# Shaping an antibody against a cofactor biosynthesis protein

A leucine at the very end of the target chain marked this site, its backbone hydrogen-bonded to the starting antibody Fv. The target was a dinitrogenase iron-molybdenum cofactor biosynthesis protein, or possibly one domain of it.

Target sequence: MKIAFATEENKGIESMLAYHFGRCPYYVFVDVRGTEVKSTETKENPFFNSHEPGVAPKFIANEKAEIIIAGGMGPRAIEWFKNLGVKAITTRPRKIKDILQDYFDGNL

Starting antibody: VH: EVQLVQSGAEVKKPGSSVKVSCKASGYNIKSRSLHWVRQAPGQSLEWIGYILPVLGNLDYNQKFKNRATLTVDNPTNTAYMELSSLRSEDTAFYYCVNSPFGLNYWGQGTLVTVSS VL: DIQLTQSPSTLSASVGDRVTITCRASESVRGIRNNALTWFQQKPGKAPKLLMYAASNLASGVPSRFSGSGSGTEFTLTISSLQPDDFATYYCQQSRSRPWSFGQGTKVEVK

Computed backbone of the complex, before any changes:
């Protein structure tokens, strides 16, 4: 299973979660099996200066992410993710390794 | 203010089922992890399972193998824990627990007594 | 499965005493970043109350006389100067590995 994180940094799982899912410089994609991190991949957000609706949600879906986690999303973004089959959750910004710990521990 | 309010105490016979409700206020119940924990009188706590509806996460302690069912009714903002094939050792206080970062917001508890 | 063993099971103490409670895990509870160990306080007839999370972080509204320490398999909860409100049962809990588990509890009672 692949989880996408909107991040402020290119530091893998040490990266801080971005406040806005679409106005972030990076996405970190984490491949998870059970409670284990199998691999991580960071990509620059090609649409951080874009004004076109849906481009960031489509990018995340095209990367085969099943879940997107960010500090914030508007109702339109949530609707886009729902229509693209990507589950969306927001949480307070912190290092994504802390968010992964909470996800594995059932604390998200 | 986050609040979890549970259904009232129940007395059940062995072999029957119980369904405990947990109504949330102050947040949307589908958006956070909700845990169920029980405590037999005078004993420690025992984790039953959890549900995170928005992500489709659902997991049970294997001890409750096929007896426990966790569900959420989004329109009423209410969670349910159903325990079937009740035994006397299932006599306990049952708690729902919301977890923004651990077992932080607890329901008041529901005493379920199983006796013949 | 990870088992948690607390010591002592019962502790008699007076107001003003320094109280130390130990929690030992059968396996490391160290996660990706932190120790997945939580401390709860419970008074008779009430739900447990969160005291500490991630082994050493004080929960909101908990007095600074409570502190937590330890790593891996061995953890302590310390009350620097016991107050009347602190007579209760204390539980450690791990969330590193499912099923989640709790210690058997430590009852702190009036000497």
């Amino acid at each position: 299973m692949k989880i996408a994180f909107a991040t402020e940094e290119n530091k893998g799982i040490e990266s801080m979660l971005a406040y806005h899912f679409g106005r972030c410089p990076y996405y970190v994609f984490v491949d998870v099996r059970g409670t284990e991190v199998k691999s991580t991949e960071t990509k620059e957000n090609p649409f951080f200066n874009s004004h076109e609706p849906g481009v960031a949600p489509k990018f995340i879906a095209n990367e085969k992410a099943e879940i997107i986690i960010a500090g914030g999303m508007g109702p339109r973004a949530i609707e886009w993710f729902k229509n693209l089959g990507v589950k969306a959750i927001t949480t307070r910004p912190r290092k994504i390794k802390d968010i992964l710990q909470d996800y594995f521990d059932g604390n998200l | 203010e986050v609040q979890l309010v549970q259904s009232g105490a129940e007395v059940k016979k062995p072999g029957s089922s119980v369904k405990v409700s947990c109504k949330a206020s102050g947040y949307n119940i589908k958006s956070r992890s909700l845990h169920w924990v029980r405590q037999a009188p005078g004993q420690s706590l025992e984790w039953i399972g959890y549900i995170l509806p928005v992500l489709g996460n659902l997991d049970y302690n294997q001890k409750f193998k096929n007896r426990a069912t966790l569900t959420v009714d989004n329109p009423t903002n209410t969670a349910y824990m159903e325990l079937s094939s009740l035994r006397s050792e299932d006599t306990a206080f049952y708690y729902c627990v919301n977890s923004p970062f651990g077992l932080n917001y607890w329901g008041q508890g529901t005493l379920v007594t199983v006796s013949s | 499965d990870i088992q948690l063993t607390q010591s002592p099971s019962t502790l008699s103490a007076s107001v003003g005493d320094r109280v130390t409670i130990t929690c030992r895990a059968s396996e490391s509870v160290r996660g990706i970043r932190n120790n997945a160990l939580t401390w709860f306080q419970q008074k008779p007839g009430k739900a447990p109350k969160l005291l500490m999370y991630a082994a050493s972080n004080l929960a909101s509204g908990v007095p600074s006389r409570f502190s937590g320490s330890g790593s891996g398999t061995e953890f302590t909860l310390t009350i620097s100067s016991l107050q009347p409100d602190d007579f209760a049962t204390y539980y450690c809990q791990q969330s590193r590995s499912r099923p989640w588990s709790f210690g058997q509890g430590t009852k702190v009672e009036v000497k």

Every structure and every effect of a substitution was inferred from computation, not measured. Numbering runs sequentially along each chain; antibody residues carry VH or VL, and unprefixed residues belong to the target.

At the outset, CDR-H2 rested on Ile89, CDR-L1 reached Lys97 and Asp98, and several loops met the tail from Gly106 to Leu108. Let us compare each candidate with the reference, the best design up to that point.

## 1. VH F101G and VL G31A

The flag on VH F101G with VL G31A was a predicted affinity loss. VH Phe101 in CDR-H3 had only grazed Asn107, as VL Gly31 in CDR-L1 had Gln101. The candidate could not be placed reliably, which such faint contacts did not explain, and it was dropped.

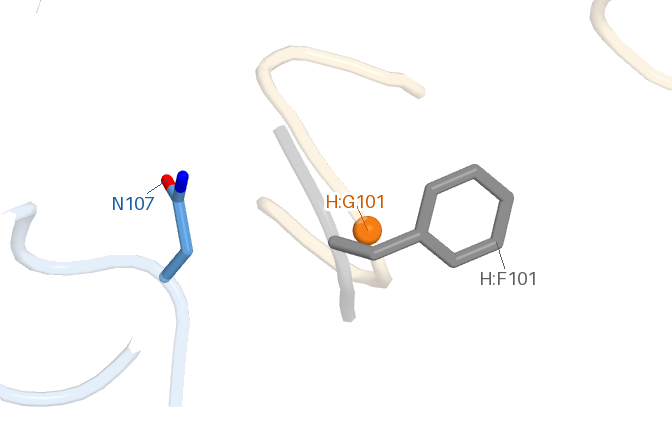
VH F101G is overlaid on the earlier pose near Asn107, with the old side chain gray, the new orange and target residues blue. Only one of the repeated predictions is pictured each time, with dashes for its possible hydrogen bonds; the description keeps to bonds found in a majority of the models.

## 2. VH F101G, VL R33Y and VL R98K

Introducing VH F101G, VL R33Y and VL R98K greatly increased predicted affinity, and this became the reference. VL Arg33 had formed a salt bridge with Asp98. VL Tyr33 instead spread across Ile13, Val37, Lys97, Leu100, Gln101 and Phe104, a largely nonpolar surface suited to a ring. In CDR-L3, VL R98K moved a hydrogen bond from the backbone of Phe104 to that of Gly106. VH Gly101 lay lightly by Thr91 and Arg92, while VH Ser31 gained bonds to the backbone of Ala88 and Thr90. No single substitution could claim the gain.

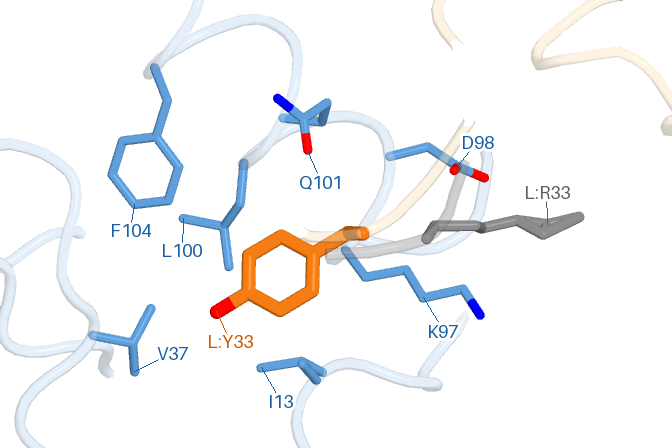
VL R33Y is shown with Ile13, Val37, Lys97, Asp98, Leu100, Gln101 and Phe104.

## 3. VH S99T and VL G31N

Predicted engagement by the VH S99T, VL G31N variant waned sharply, so the reference stood. The original residues had merely brushed Asn107 and Gln101, respectively, and no dependable pose emerged afterward. Perhaps CDR-L1 needed glycine's flexibility, but the contacts offered no answer.

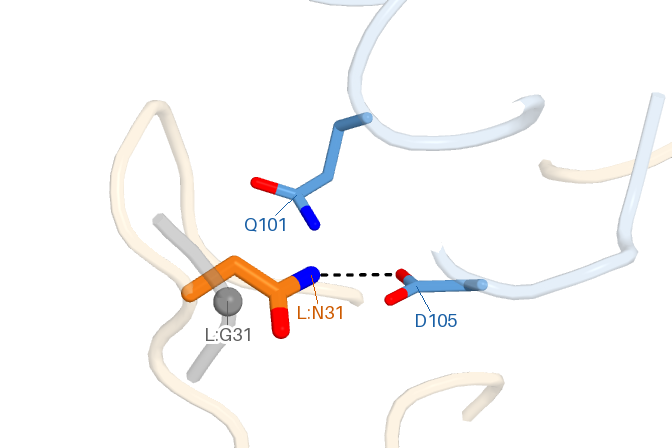
VL G31N appears beside Gln101 and Asp105.

## 4. VH V54W and VL S95K

It seemed that VH V54W with VL S95K was strongly unfavorable to modelled binding, and neither was kept. VH Val54 in CDR-H2 had leaned on Lys87 and Ile89, and VL Ser95 in CDR-L3 had made a backbone hydrogen bond with Asn107. Tryptophan's bulk or lysine's charge may have interfered, though the pose was too uncertain to tell.

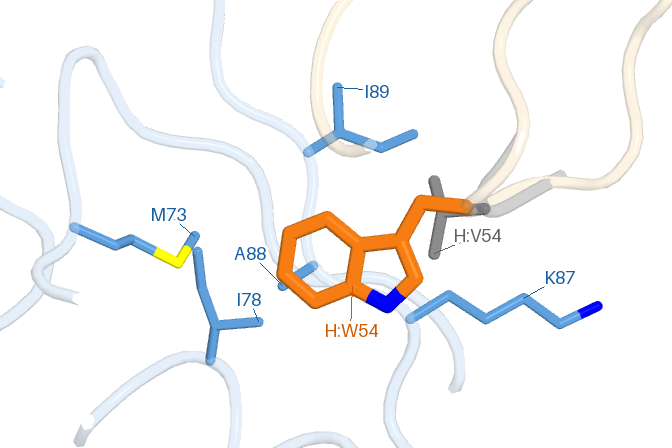
VH V54W is overlaid on the earlier pose near Ile78, Lys87 and Ile89.

## 5. VH S31Y, L55I and G101N

For VH S31Y, L55I and G101N, the flag was a large predicted affinity loss. The antibody shifted: VH Tyr31 met Glu66, Ile67 and Lys87, giving up serine's bonds to Ala88 and Thr90. VH Ile55 touched Gly34 and Phe104 instead of the Ile89 patch, and VH Asn101 skimmed Asn107. Losing the CDR-H1 backbone pairing plausibly hurt, and the reference remained.

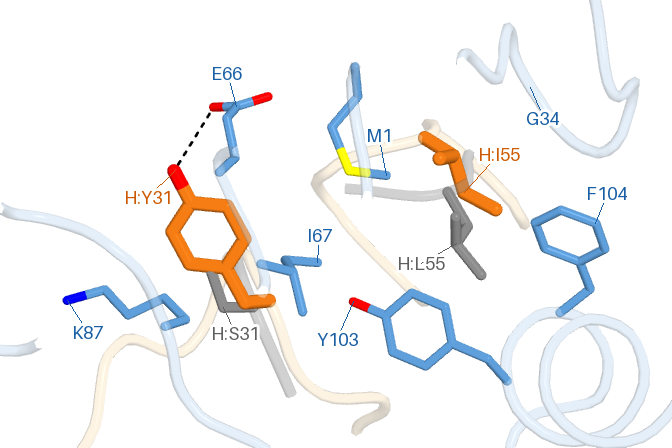
VH L55I and S31Y appear with Glu66, Ile67, Lys87 and Phe104, the earlier binder superimposed.

## 6. VH G101F and L103I

Introducing VH G101F and L103I into CDR-H3 greatly decreased predicted affinity, and both were discarded. In a changed pose, VH Phe101 lay against Asp105 and Gly106, whereas glycine had sat by Thr91 and Arg92. VH position 103 made no lasting contact either way. The ring may have been too large for the reference arrangement.

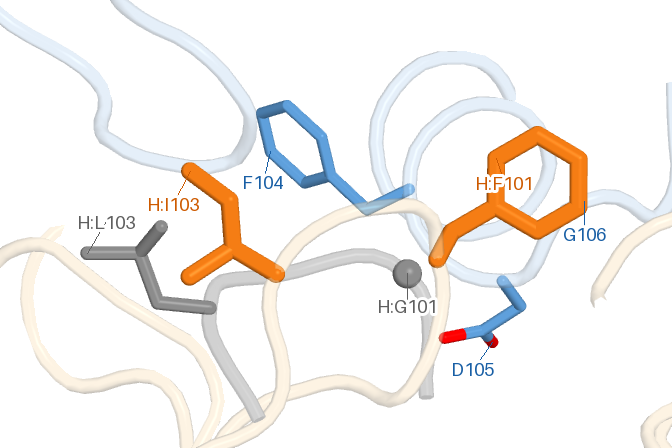
VH G101F and L103I appear with Phe104, Asp105 and Gly106, the earlier binder superimposed.

## 7. VH S31F and G101Q

With VH S31F and G101Q, computed engagement fell steeply, leaving the reference in place. VH Ser31 had bonded to the target strand at Ala88 and Thr90, with VH Gly101 near the following loop. No trustworthy pose remained, again suggesting limited room at one or both positions.

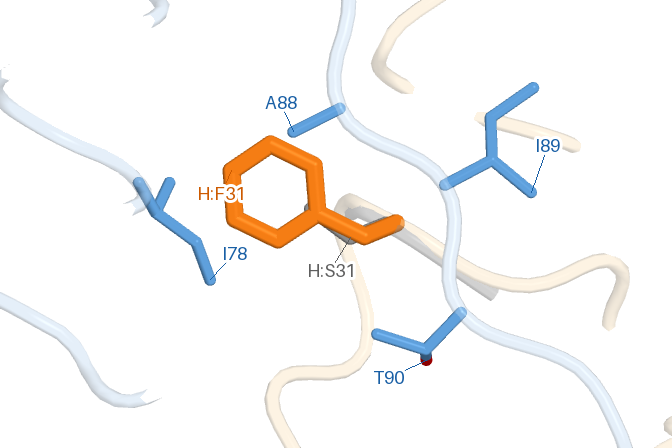
VH S31F is overlaid on the earlier pose near Ile78, Ala88, Ile89 and Thr90.

## 8. VL G31T, I32L and N34Y

Placed in the reference, VL G31T, I32L and N34Y seemed highly unfavorable to predicted binding and were set aside. All these CDR-L1 positions had touched Gln101, and VL Asn34 had also hydrogen-bonded to Asp98. The candidate's placement was uncertain, and the blame could not be divided.

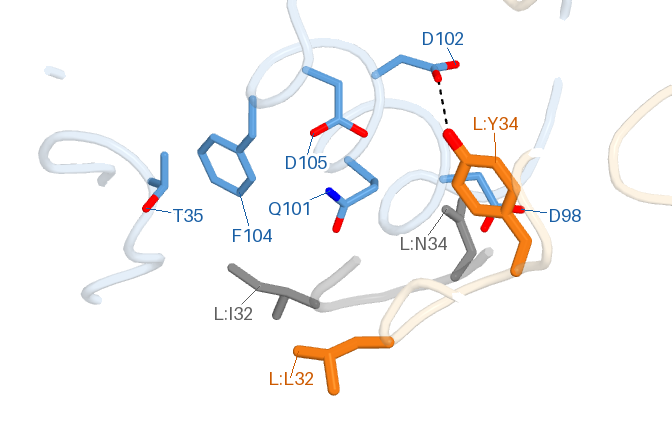
VL N34Y and I32L are shown with Asp98, Gln101, Asp102 and Phe104.

## 9. VH R32M and G102A

VH R32M with G102A was flagged for a large predicted affinity loss and went no further. VH Arg32 in CDR-H1 had hydrogen-bonded to Thr90 and the Gly71 backbone. Methionine, whose side chain cannot donate such bonds, touched Glu36 in a different pose. VH Ala102 lacked glycine's glancing contact with Arg92. The missing bonds were a plausible cause.

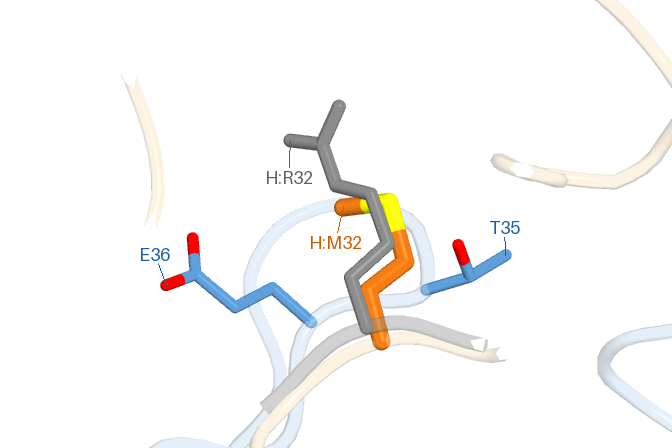
VH R32M appears with Thr35 and Glu36, the earlier binder superimposed.

## 10. VL N34L and R96Y

Introducing VL N34L and R96Y lowered expected affinity drastically, so the reference held. Leucine could not reproduce the hydrogen bond from VL Asn34 to Asp98, nor tyrosine the salt bridge from VL Arg96 in CDR-L3 to Asp105. No reliable pose resulted, perhaps because this acidic helix face had lost its partners.

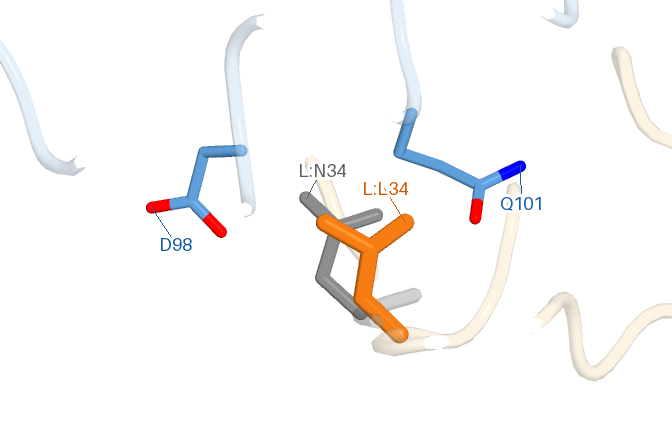
VL N34L is shown beside Asp98 and Gln101.

## 11. VH L52M and VL N34H

Modelled engagement by the VH L52M, VL N34H variant intensified, and both were carried forward. In CDR-H2, VH Leu52 had scarcely reached Ile89 and Leu108, whereas the longer methionine settled against both. VL His34 kept the bond to Asp98, added bonding to Gln101 and laid its ring against both. Either could have helped, despite some packing lost at Lys87 and Leu100.

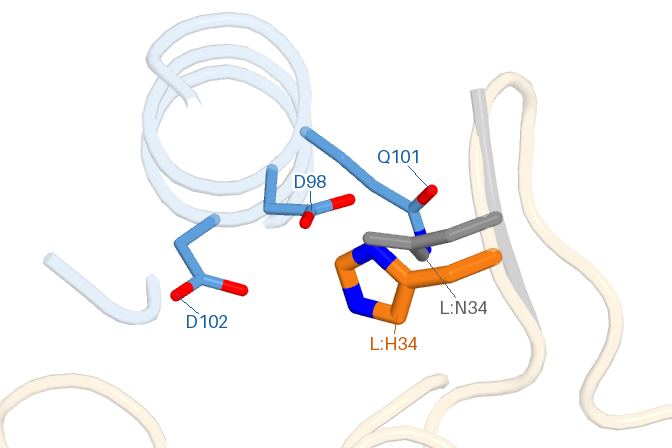
VL N34H is shown with Asp98, Gln101 and Asp102.

## 12. VH N104Y and VL S95D

It seemed that VH N104Y with VL S95D favored predicted binding, and the pair joined the reference. VH Tyr104 in CDR-H3 pressed against Arg92, which asparagine had only grazed. VL Asp95 kept the backbone bond to Asn107 and added packing there, while VH Pro100 gained a backbone bond with Arg94. Together these apparently outweighed placing a negative charge near Asp102.

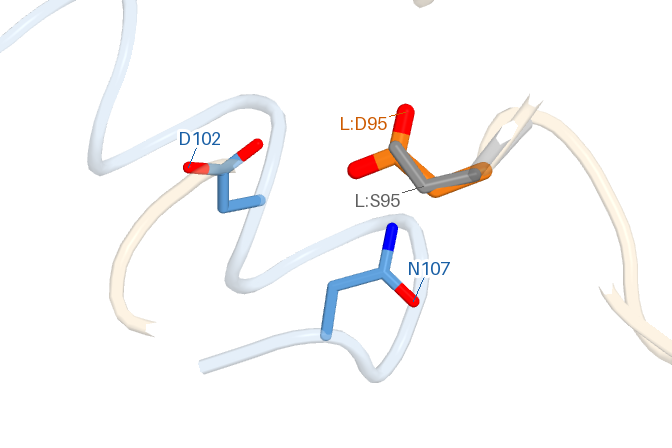
VL S95D appears with Asp102 and Asn107.

## 13. VH M52I

The flag on VH M52I was a predicted affinity loss, so methionine stayed. Isoleucine retained Leu108 but lost Ile89, although VH Leu55 picked up Ile67 and Lys87. A shorter, branched side chain probably fitted this nonpolar patch less well.

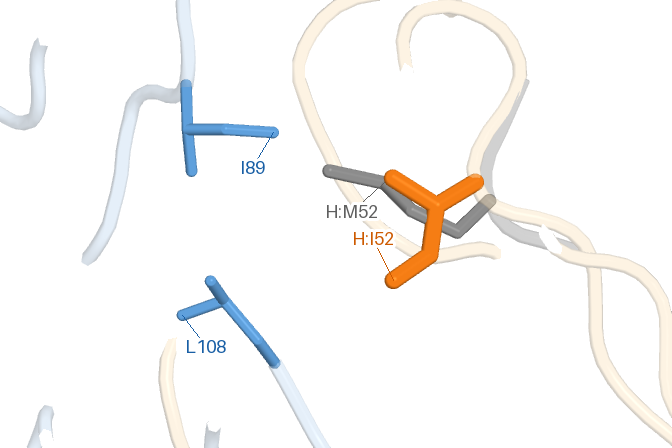
VH M52I is shown with Ile89 and Leu108.

## 14. VH S99R

Introducing VH S99R increased predicted affinity, giving a new reference. Where serine in CDR-H3 had hardly met Asn107, arginine lay along it and formed a salt bridge with Asp102. Its reach and charge likely explained the gain. Nearby, VH Ser33 gained bonds to Leu108 and VH Gly101 to Thr91, while VH Tyr50 and VH Pro100 lost contacts.

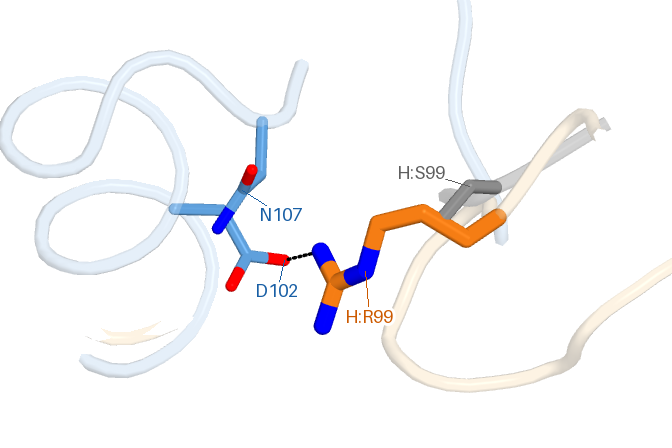
VH S99R appears with Asp102 and Asn107.

## 15. VL Y33I

Computed engagement by the VL Y33I variant waned, and tyrosine was retained. Isoleucine preserved the contacts with Lys97 and Gln101 and added Asp98, but no longer reached Ile13. The original arginine had also missed Ile13, suggesting that the ring's nonpolar contact mattered.

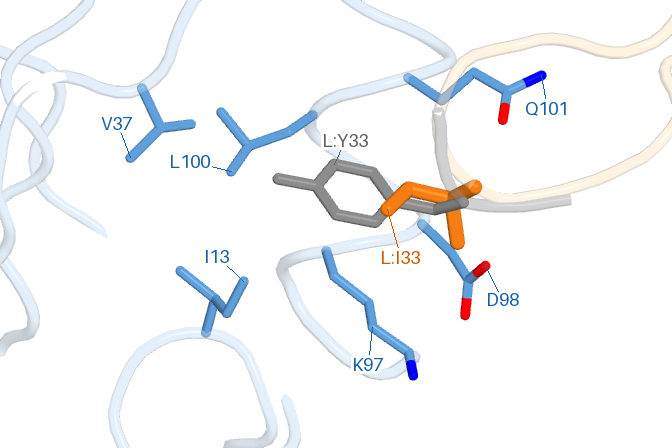
VL Y33I is shown with Ile13, Lys97, Asp98 and Gln101.

## 16. VH L55I and VL D95G

VH L55I with VL D95G seemed very unfavorable to modelled binding, and the reference was unchanged. VH Ile55 still touched Ile89, while VL Gly95 kept the backbone bond to Asn107 but lost the packing. Contacts grew around Arg92 as VH Ser33 lost bonds to Asn107 and Leu108, and VH Gly101 to Thr91. A looser hold on the tail may have contributed.

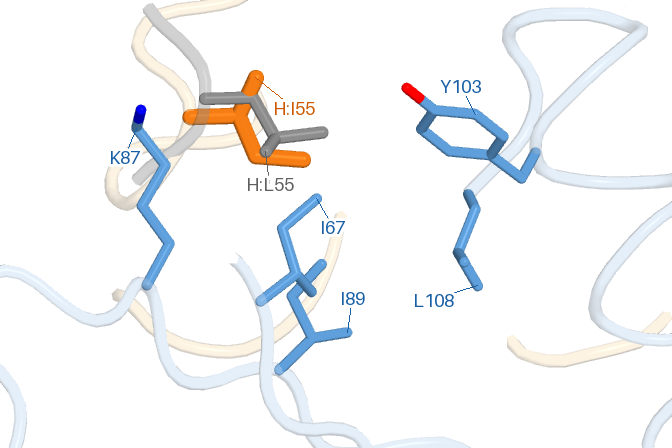
VH L55I appears with Ile67, Lys87, Ile89, Tyr103 and Leu108.

## 17. VH M52F

VH M52F drew a flag for predicted affinity loss and was not kept. Methionine touched Ile89 in this reference; phenylalanine touched Leu108 as well, and VL Ile32 gained contacts with Gln101. The contacts therefore did not explain the loss, though methionine's flexibility may have allowed an easier fit.

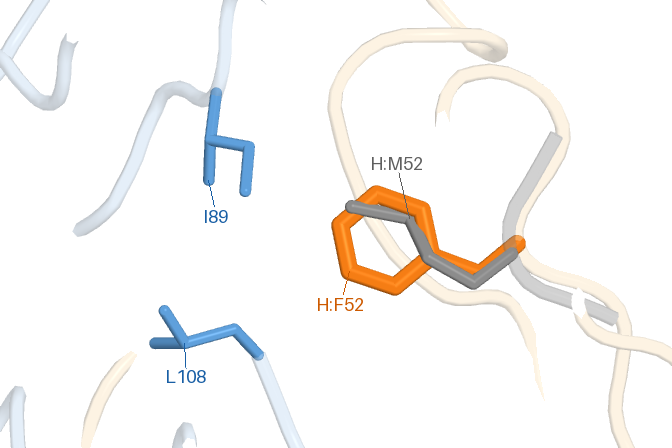
VH M52F is shown with Ile89 and Leu108.

## What the target wanted

Candidate 14 was the best design, predicted to bind far better than the start. It carried VH L52M, S99R, F101G and N104Y, with VL R33Y, N34H, S95D and R98K.

Final antibody: VH: EVQLVQSGAEVKKPGSSVKVSCKASGYNIKSRSLHWVRQAPGQSLEWIGYIMPVLGNLDYNQKFKNRATLTVDNPTNTAYMELSSLRSEDTAFYYCVNRPGGLYYWGQGTLVTVSS VL: DIQLTQSPSTLSASVGDRVTITCRASESVRGIYHNALTWFQQKPGKAPKLLMYAASNLASGVPSRFSGSGSGTEFTLTISSLQPDDFATYYCQQDRSKPWSFGQGTKVEVK

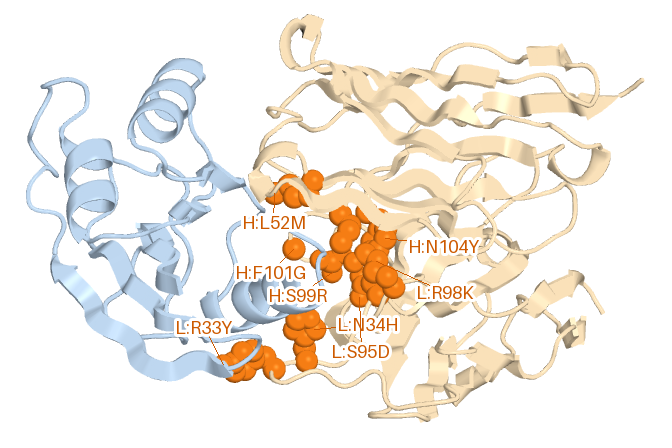
The whole final complex shows the target in pale blue, the binder in pale orange and the substituted side chains as orange spheres.

The predictions favored holding the target's strand, helix and tail together. Along the strand, a small VH Ser31 paired with the backbone, VH Arg32 hydrogen-bonded to Thr90, and nonpolar VH Met52 and VH Leu55 covered Ile89. Just beyond, VH Gly101 made backbone bonds with Thr91 and Arg92.

On the helix, they favored an aromatic VL Tyr33 reaching across to Ile13, a polar ring at VL His34 for Asp98 and Gln101, and positive charges at VH Arg99 and VL Arg96 for Asp102 and Asp105. At the tail, VH Ser33, VL Asp95, VL Lys98 and VL Trp100 supplied hydrogen bonds around Asn107.

The clearest evidence came from single substitutions, which favored arginine over serine at VH 99, tyrosine over isoleucine at VL 33, and methionine over isoleucine or phenylalanine at VH 52. Less certainly, because the changes came in groups, the predictions argued against enlarging VH Ser31, VH Val54, VH Gly101 or VL Gly31, replacing VH Leu55 with isoleucine, or removing the polar partners of Thr90, Asp98 and Asp105.